The target was the crossover junction endodeoxyribonuclease RuvC from a Pseudomonadota bacterium.

Target sequence: MISRASRIIAIDPGIRVTGYGILEKRGEKMIVLASGTIRNTPRLSHAKKLAHIHSSVSDLLEEYLPRGFVLEDIFYRKNIKSTVTLGEVRGICSLAAAQRDIPVTTYAARRVKKAVVGNGGADKSQVQKMVQILLDLEEPPTPLDVSDALALGITYFHDILIFPSEK

Starting minibinder sequence: NERLLRRMYFIYRRVRKEVDDPDFEKRLEDIYRRHLRLLKQVSDPQFGQVIFNTFLMAIGYFQREYRREQQ

Co-folded model of the target and the binder:
């Protein structure tokens, strides 16, 4: 179910810190148009944290008008509470995309690591290094939340280079 | 990564022979030079293989696009 989108937003969801990247395929190249984080203070209520993330993602979608939306697939976390929280953040991110009829693509962490590093068990510093190299960035992408979001975007574009969605 | 560098050059040369359009020639050269530079930046063979595979993907996409746009 790989989309033909030339511009995408990739999201590394988190209640405290959500990483994002706006990437565009120009021919055979991948260009980063913007990247950064959406941060919540600990003092906000849980509902207000979710609202802030949703409104921030919505603003990015309206500013950059991507045609694809990429998320990391959910995987069991250390505990049920953190897994449920991750699901809630992923849910409001998906909602923002759905409200604008933007298709959502998901990738498992192991799939992303294999695409970017060549090893499904790669550590985050290896992912960060390869994200920098593959996107031709002068500095390592920071924080790691941004690196992880960009890695999702790279994985998406690798898929459409191998499996072009249009003949 | 010296083996991968030689393979990348060979593939570039082979594909170049099939291209007869200045704009596509420049795009092909840009693909090759970019991946050459990237491959020279890494010493880890695993990273090198990813860069080489990315080069192959870009070449494949390029060839499909070129063939579609030419007679």
């Amino acid at each position: 179910m790989i989309s033909r989108a030339s511009r995408i937003i990739a999201i590394d969801p988190g209640i405290r810190v959500t990483g994002y990247g706006i990437l565009e395929k120009r021919g055979e190249k991948m260009i980063v148009l913007a990247s950064g984080t959406i941060r919540n203070t600990p003092r906000l209520s849980h509902a207000k944290k979710l609202a802030h993330i949703h409104s921030s993602v919505s603003d990015l979608l309206e500013e950059y008008l991507p045609r694809g939306f990429v998320l990391e697939d959910i995987f069991y976390r250390k505990n049920i509470k953190s897994t449920v929280t991750l699901g809630e953040v992923r849910g409001i991110c998906s909602l923002a995309a759905a409200q604008r009829d933007i298709p959502v693509t998901t990738y498992a962490a192991r799939r992303v690591k294999k695409a970017v590093v060549g090893n499904g068990g790669a550590d985050k510093s290896q992912v960060q290094k390869m994200v920098q190299i593959l996107l031709d960035l002068e500095e390592p992408p920071t924080p790691l939340d941004v690196s992880d979001a960009l890695a999702l975007g790279i994985t998406y574009f690798h898929d459409i280079l191998i499996f072009p969605s249009e003949k | 990564n010296e083996r991968l560098l030689r393979r990348m050059y060979f593939i570039y040369r082979r594909v170049r022979k099939e291209v007869d359009d200045p704009d596509f020639e420049k795009r092909l050269e840009d693909i090759y030079r970019r991946h050459l530079r990237l491959l020279k930046q890494v010493s880890d063979p695993q990273f090198g293989q990813v860069i080489f595979n990315t080069f192959l993907m870009a070449i494949g996409y390029f060839q499909r696009e070129y063939r579609r746009e030419q007679q």

All structures and changes in binding described here were computed, not measured.

## Arg27Met and Phe62Leu

In the Arg27Met/Phe62Leu variant, predicted recognition of the target was far poorer. Binder Arg27 had formed a salt bridge with target Glu28, which Phe62 only grazed. Uncharged methionine cannot make that bridge, a possible cause, but the variant yielded no reliable model of the complex and neither substitution was tested alone. The starting sequence remained the working design.

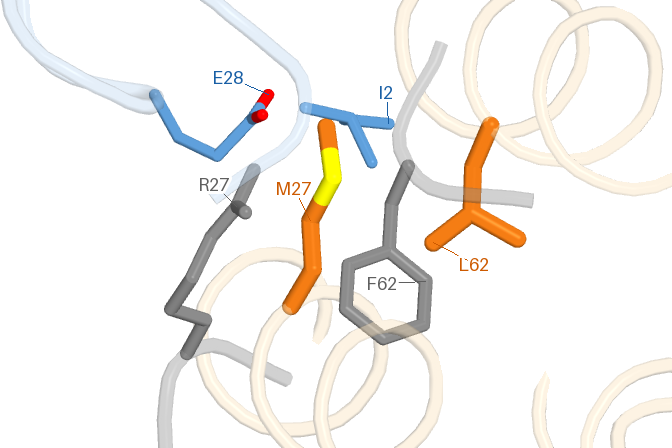
Arg27Met and Phe62Leu near target Ile2 and Glu28, with old side chains in gray, new ones in orange and target residues in blue. The close-ups each come from a single predicted structure, whose polar contacts are dashed; the text follows the consensus of the predictions, so the two can differ.

## Leu38Lys

Leu38Lys left the binder a much stronger one in the predictions. Leucine, on the binder's second helix, had packed against target Ile133. Lysine kept that contact and added a hydrogen bond to the target's Leu134 backbone and a salt bridge with its Asp136. A long hydrocarbon stem with a positive tip probably suited this spot, where a nonpolar surface meets an acidic loop. This variant became the working design.

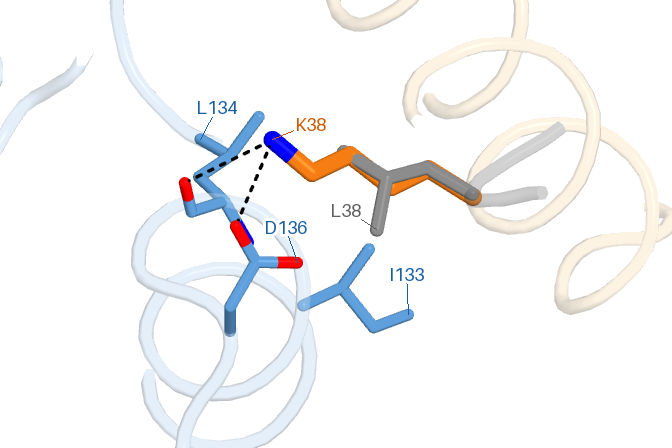
Leu38Lys beside target Ile133, Leu134 and Asp136.

## Arg34Ala and Gln46Val

Modelled in complex with the target, the Arg34Ala/Gln46Val variant was seemingly a weaker binder. Alanine removed binder Arg34's packing against target Lys29, along with the closeness of their like charges. Valine settled against target Gly118, which glutamine had only brushed. The lost packing may have outweighed these gains, though the two effects could not be separated. Neither substitution was kept.

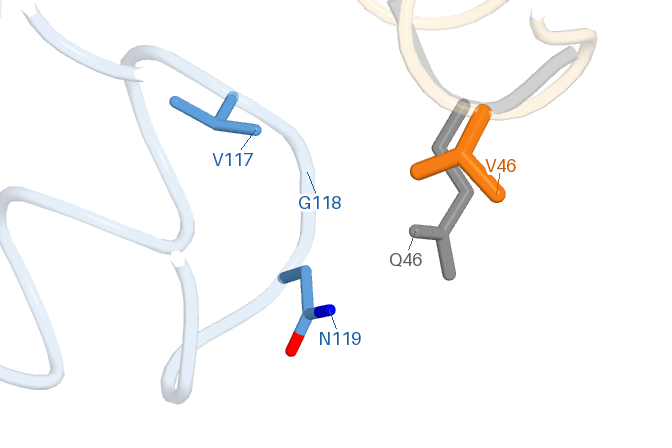
Gln46Val beside target Val117, Gly118 and Asn119.

## Val50Pro

Introducing Val50Pro sharply lowered the binder's predicted affinity. Valine, on the third helix, had rested against target Val116, Val117, Met130 and Leu134. Proline lost Met130 while gaining Ala115 and Gly118, and binder Lys38 lost its backbone hydrogen bond. Proline lacks an amide hydrogen and may have distorted the helix at this hydrophobic patch. Valine stayed.

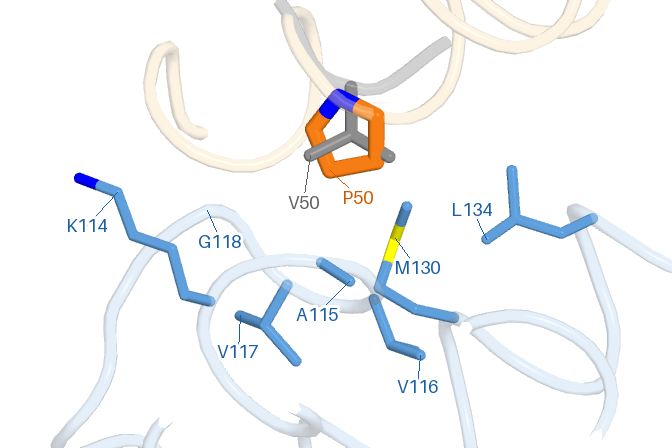
Val50Pro among target residues including Val116, Val117, Met130 and Leu134.

## Thr54Phe and Met57Leu

In the models, Thr54Phe with Met57Leu appeared to boost binding. Binder Thr54 had scarcely reached the target, whereas phenylalanine lay against target Met30, Leu134, Ile154 and His158. Leucine kept methionine's contact with target His158 and extended to Leu161 and Ile162. Together they presumably covered this largely nonpolar surface more fully, and both entered the working design.

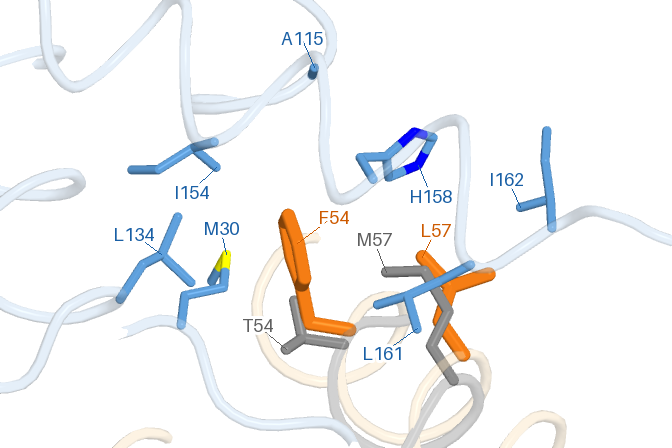
Thr54Phe and Met57Leu with target Met30, Leu134, Ile154, His158, Leu161 and Ile162.

## Leu57Ile and Tyr61Phe

The computed effect of Leu57Ile and Tyr61Phe, judged against the working design, was a large reduction in binding. Binder Leu57 had covered target His158, Leu161 and Ile162, while Tyr61 had lain against target Lys25, Gly27, Glu28 and Leu161. Moving a branch point and removing a hydroxyl are modest changes, but no dependable pose emerged to explain their cost. Both were discarded.

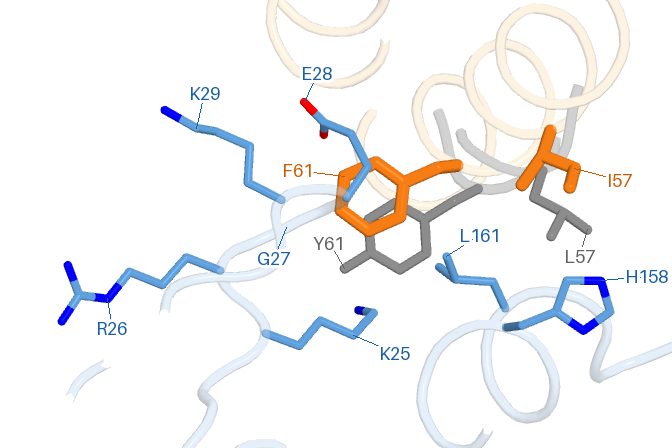
Leu57Ile and Tyr61Phe, overlaid on the earlier design's pose, near target Lys25, Glu28, His158 and Leu161.

## Phe54Ile

In the Phe54Ile variant, modelled recognition of the target was much poorer. Isoleucine held none of the ring's contacts with target Met30, Leu134, Ile154 and His158, and the binder took up a different pose. Hydrophobicity alone was apparently not enough: like the original threonine, this shorter, β-branched side chain seemed to lack the necessary reach. Phenylalanine was retained.

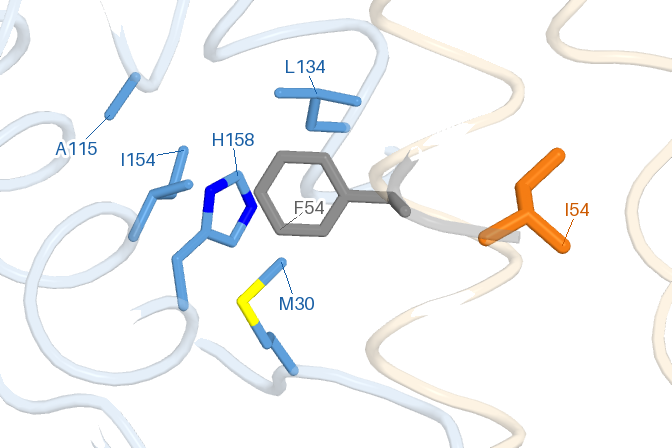
Phe54Ile with target Met30, Ala115, Leu134, Ile154 and His158.

## Gln46Lys and Arg67Trp

Gln46Lys and Arg67Trp left a far weaker predicted binder. Binder Gln46 had packed against the target loop at Gly118 and Asn119, while Arg67 had made no lasting contact. The variant put a charge beside that loop and a bulky ring away from the interface, but without a trustworthy complex the cause stayed unclear. The working design was unchanged.

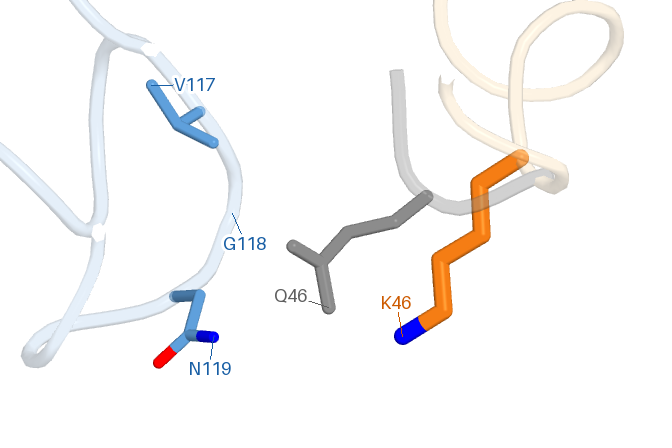
Gln46Lys, overlaid on the earlier design's pose, near target Val117, Gly118 and Asn119.

## Asp30Glu and Phe54Tyr

The modelled Asp30Glu/Phe54Tyr variant was seemingly no different as a binder. Binder Glu30 just reached target Lys29, where aspartate had made no stable contact. Tyrosine kept the packing on target Leu134, Ile154 and His158, lost Met30 and formed a hydrogen bond to the Ala115 backbone. This looked like an even trade, and suggested that either aromatic ring could serve. Neither substitution was adopted.

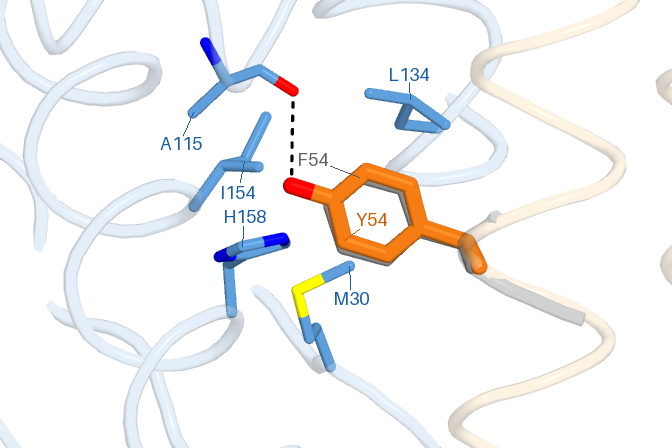
Phe54Tyr with target Met30, Ala115, Leu134, Ile154 and His158.

## Arg34Glu and Arg64Glu

Introducing Arg34Glu and Arg64Glu greatly lowered predicted affinity. Binder Arg34 had lain against target Lys29, and Arg64 had packed on target Pro164 while hydrogen bonding to the Leu161 backbone. Glutamate might have been expected to suit Lys29, but target Glu28 is adjacent, and a carboxylate cannot replace arginine as a hydrogen bond donor. With no convincing pose, these explanations remained tentative. Both arginines stayed.

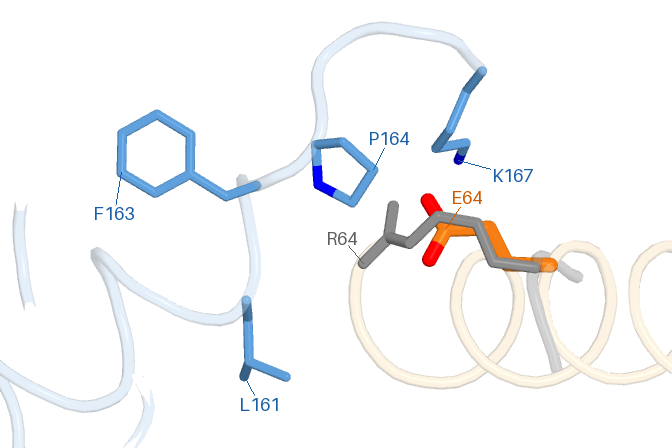
Arg64Glu, overlaid on the earlier design's pose, near target Leu161, Phe163, Pro164 and Lys167.

## Glu25Gln and Gln41Met

According to the predictions, Glu25Gln with Gln41Met appeared to strengthen binding. Binder position 25 made no persistent target contact before or after, and Met41 only skimmed target Ile133, as glutamine had. The pair removed a negative charge and added a nonpolar side chain at the rim, but the contacts did not explain the gain. Both were carried into the working design.

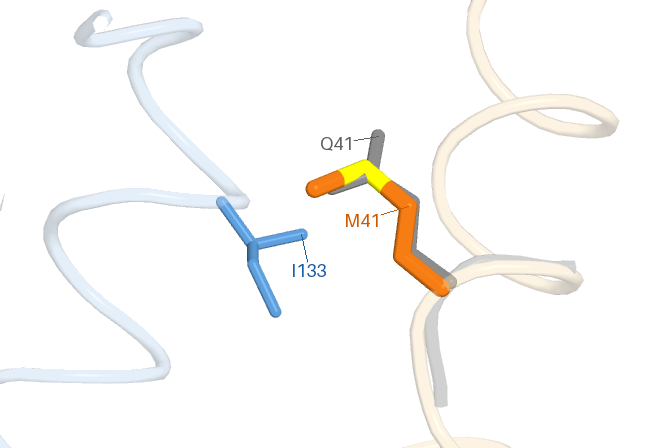
Gln41Met beside target Ile133.

## Tyr61Gln

The predicted effect of Tyr61Gln on binding was neutral. Glutamine kept tyrosine's packing against target Glu28 and Leu161 but gave up Lys25 and Gly27. Those outer contacts were apparently dispensable, and an aromatic ring seemed unnecessary here. With nothing gained, tyrosine remained.

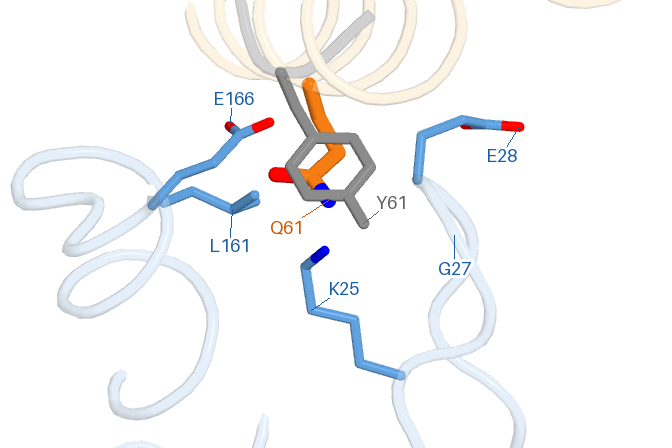
Tyr61Gln with target Lys25, Gly27, Glu28, Leu161 and Glu166.

## Lys38Arg

In the Lys38Arg variant, computed recognition of the target was intact. Arginine reproduced lysine's packing on target Ile133 and Leu134, its hydrogen bond to the Leu134 backbone and its salt bridge with Asp136. An added hydrogen bond to the target's Ile133 backbone brought no evident benefit. Either long, positive side chain seemed adequate, and lysine was kept.

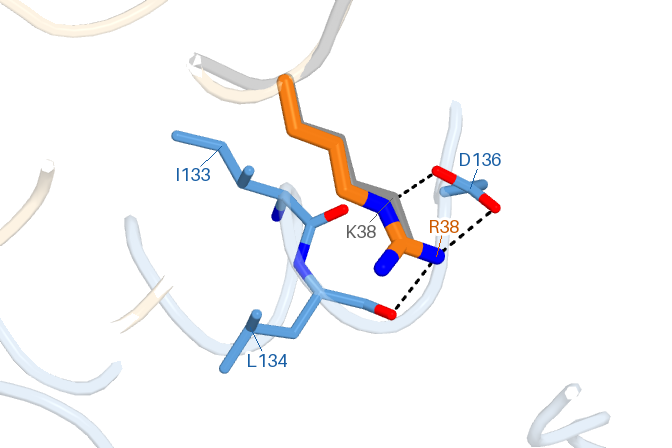
Lys38Arg beside target Ile133, Leu134 and Asp136.

## Phe47Glu and Leu57Pro

Phe47Glu and Leu57Pro left an about equally good binder in the predictions. Binder Phe47 had packed against target Val117, Gln126, Lys129 and Met130. Glutamate kept only the Met130 packing, while its backbone hydrogen bonded to that of Val117. Proline retained target Leu161 but lost His158 and Ile162. New contacts from binder Gln46 to target Gly118 may have compensated, though they hardly explained the tolerance of so much lost packing and a proline within a helix. The pair was not taken forward.

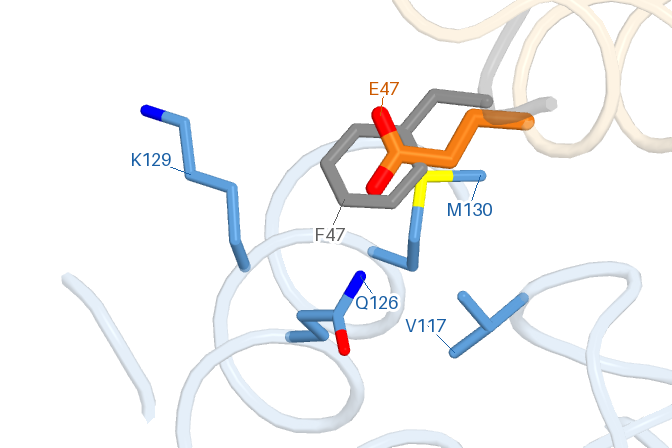
Phe47Glu with target Val117, Gln126, Lys129 and Met130.

## Val50Ser and Ala58Arg

In the modelled complex, the Val50Ser/Ala58Arg variant was seemingly a much weaker binder. Serine hydrogen bonded to the target's Val116 backbone but gave up valine's packing on Val116 and Met130. Arginine, replacing an alanine that had rested on target Glu28, formed a salt bridge with that residue but came close to the positive target Lys25. Meanwhile, binder Arg34 lost a salt bridge it had been making with Glu28. The new polar contacts probably failed to repay these losses, and both substitutions were dropped.

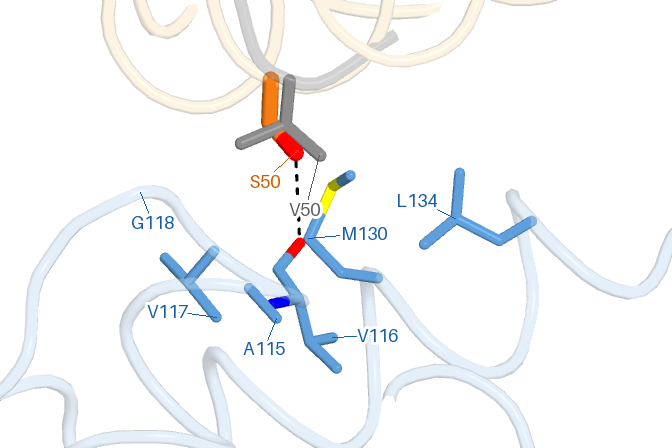
Val50Ser among target residues including Val116, Val117, Met130 and Leu134.

## Ile51Tyr

Introducing Ile51Tyr lowered the binder's predicted affinity steeply. Isoleucine had packed against target Met130. Tyrosine's larger, polar-tipped ring may not have fitted there, although the variant could not be placed on the target reliably enough to show a clash. Isoleucine was retained.

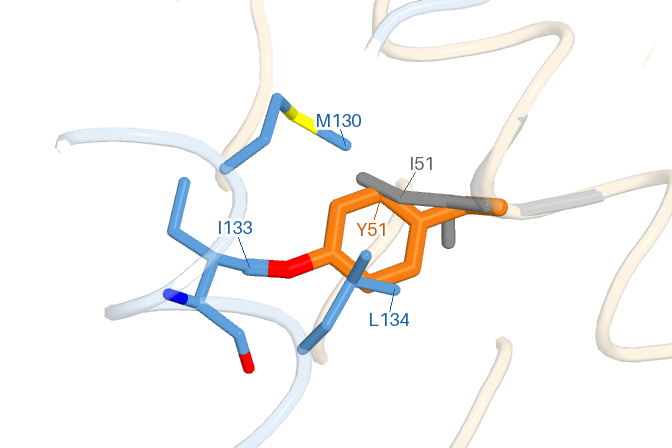
Ile51Tyr near target Met130, Ile133 and Leu134.

## Arg68Lys

In the calculations, Arg68Lys appeared to be neutral. Neither side chain, near the end of the binder's third helix, engaged the target consistently. Preserving the charge outside the interface presumably changed little, and the working design kept arginine.

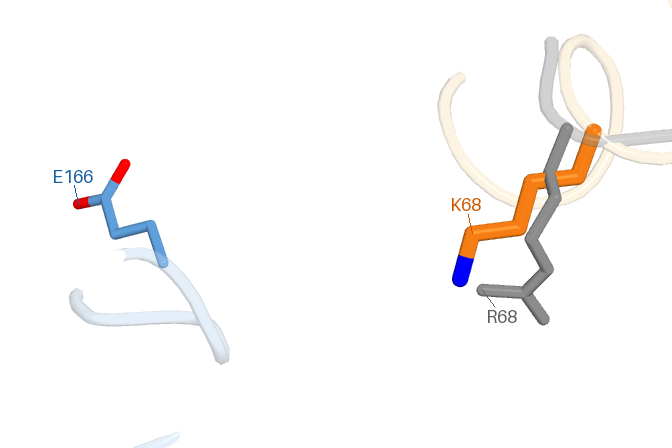
Arg68Lys shown with target Glu166.

## Val42Ser and Arg64Phe

The modelled effect of Val42Ser and Arg64Phe was a large reduction in binding. Serine lost the binder loop's faint contact with target Met130 and Ile133. Phenylalanine still packed on target Pro164 but could not supply arginine's hydrogen bond to the Leu161 backbone. Binder Arg37 also lost its salt bridge with target Asp136. These polar losses plausibly contributed, though neither substitution could be singled out. Both were set aside.

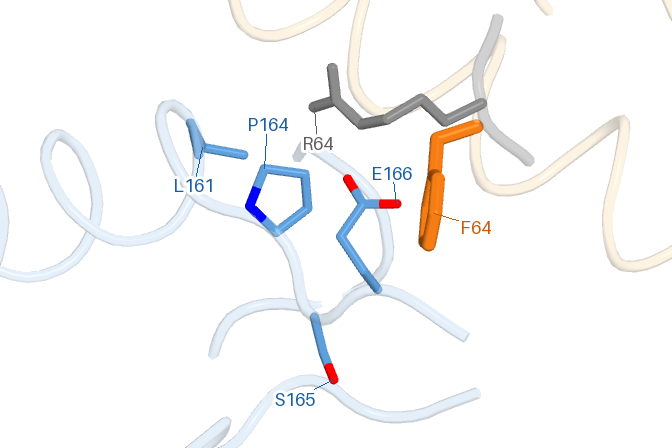
Arg64Phe with target Leu161, Pro164, Ser165 and Glu166.

## Lys38Glu

In the Lys38Glu variant, predicted recognition of the target was poorer. Glutamate still packed on target Ile133, as the original leucine had, but lost the contacts with Leu134 and the salt bridge with Asp136. Alongside the lysine and arginine results, this suggested that the site favored a positive hydrogen bond donor. Lysine stayed.

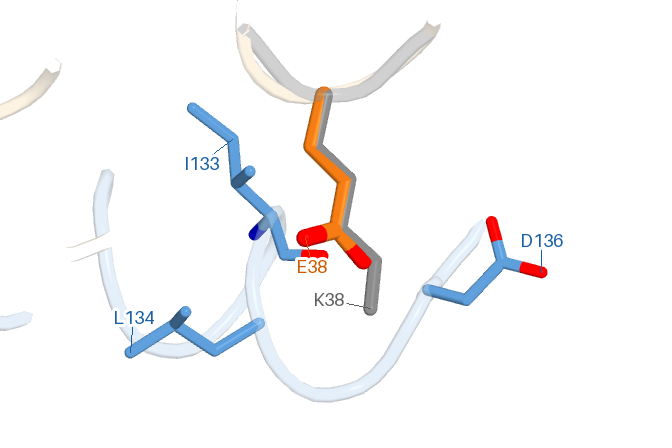
Lys38Glu beside target Ile133, Leu134 and Asp136.

## What the predictions favored

The best design overall carried Glu25Gln, Leu38Lys, Gln41Met, Thr54Phe and Met57Leu. It was predicted to bind far better than the starting design, with a confidently modelled interface.

Final sequence: NERLLRRMYFIYRRVRKEVDDPDFQKRLEDIYRRHLRKLKMVSDPQFGQVIFNFFLLAIGYFQREYRREQQ

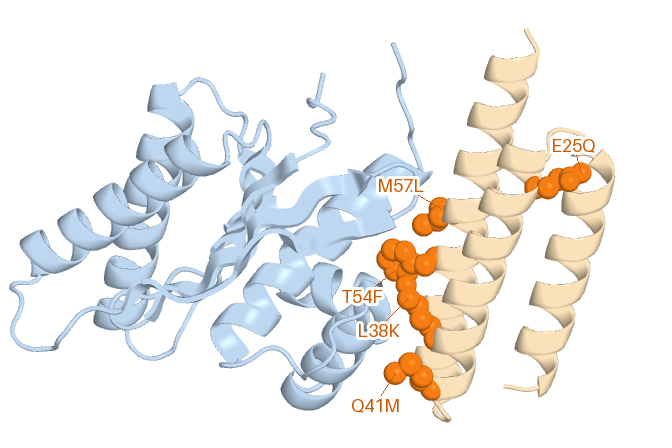
The final complex, with the target in pale blue, the binder in pale orange and side chains that differ from the start as orange spheres.

The predictions favored a hydrophobic face on the binder's third helix. Its core was an aromatic ring at position 54, reaching target Met30, Leu134, Ile154 and His158, with compact nonpolar side chains at 50 and 51 against target Met130. Binder Phe47, Leu57 and Tyr61 extended this face but seemed more open to replacement.

Around that core, the models favored long, positive side chains. The clearest case was lysine or arginine at binder position 38, facing target Asp136 and the Leu134 backbone. Binder Arg37 also paired with Asp136, Arg27 and Arg34 paired with target Glu28, and Arg64 bonded to the target's Leu161 backbone. Replacing Arg27, Arg34 or Arg64 always accompanied weaker predicted binding, though only paired substitutions tested them.

The single substitutions argued against glutamate at binder position 38, proline at 50, tyrosine at 51 and isoleucine at 54. More tentatively, the predictions discouraged giving up nonpolar packing at position 50 for the sake of a hydrogen bond.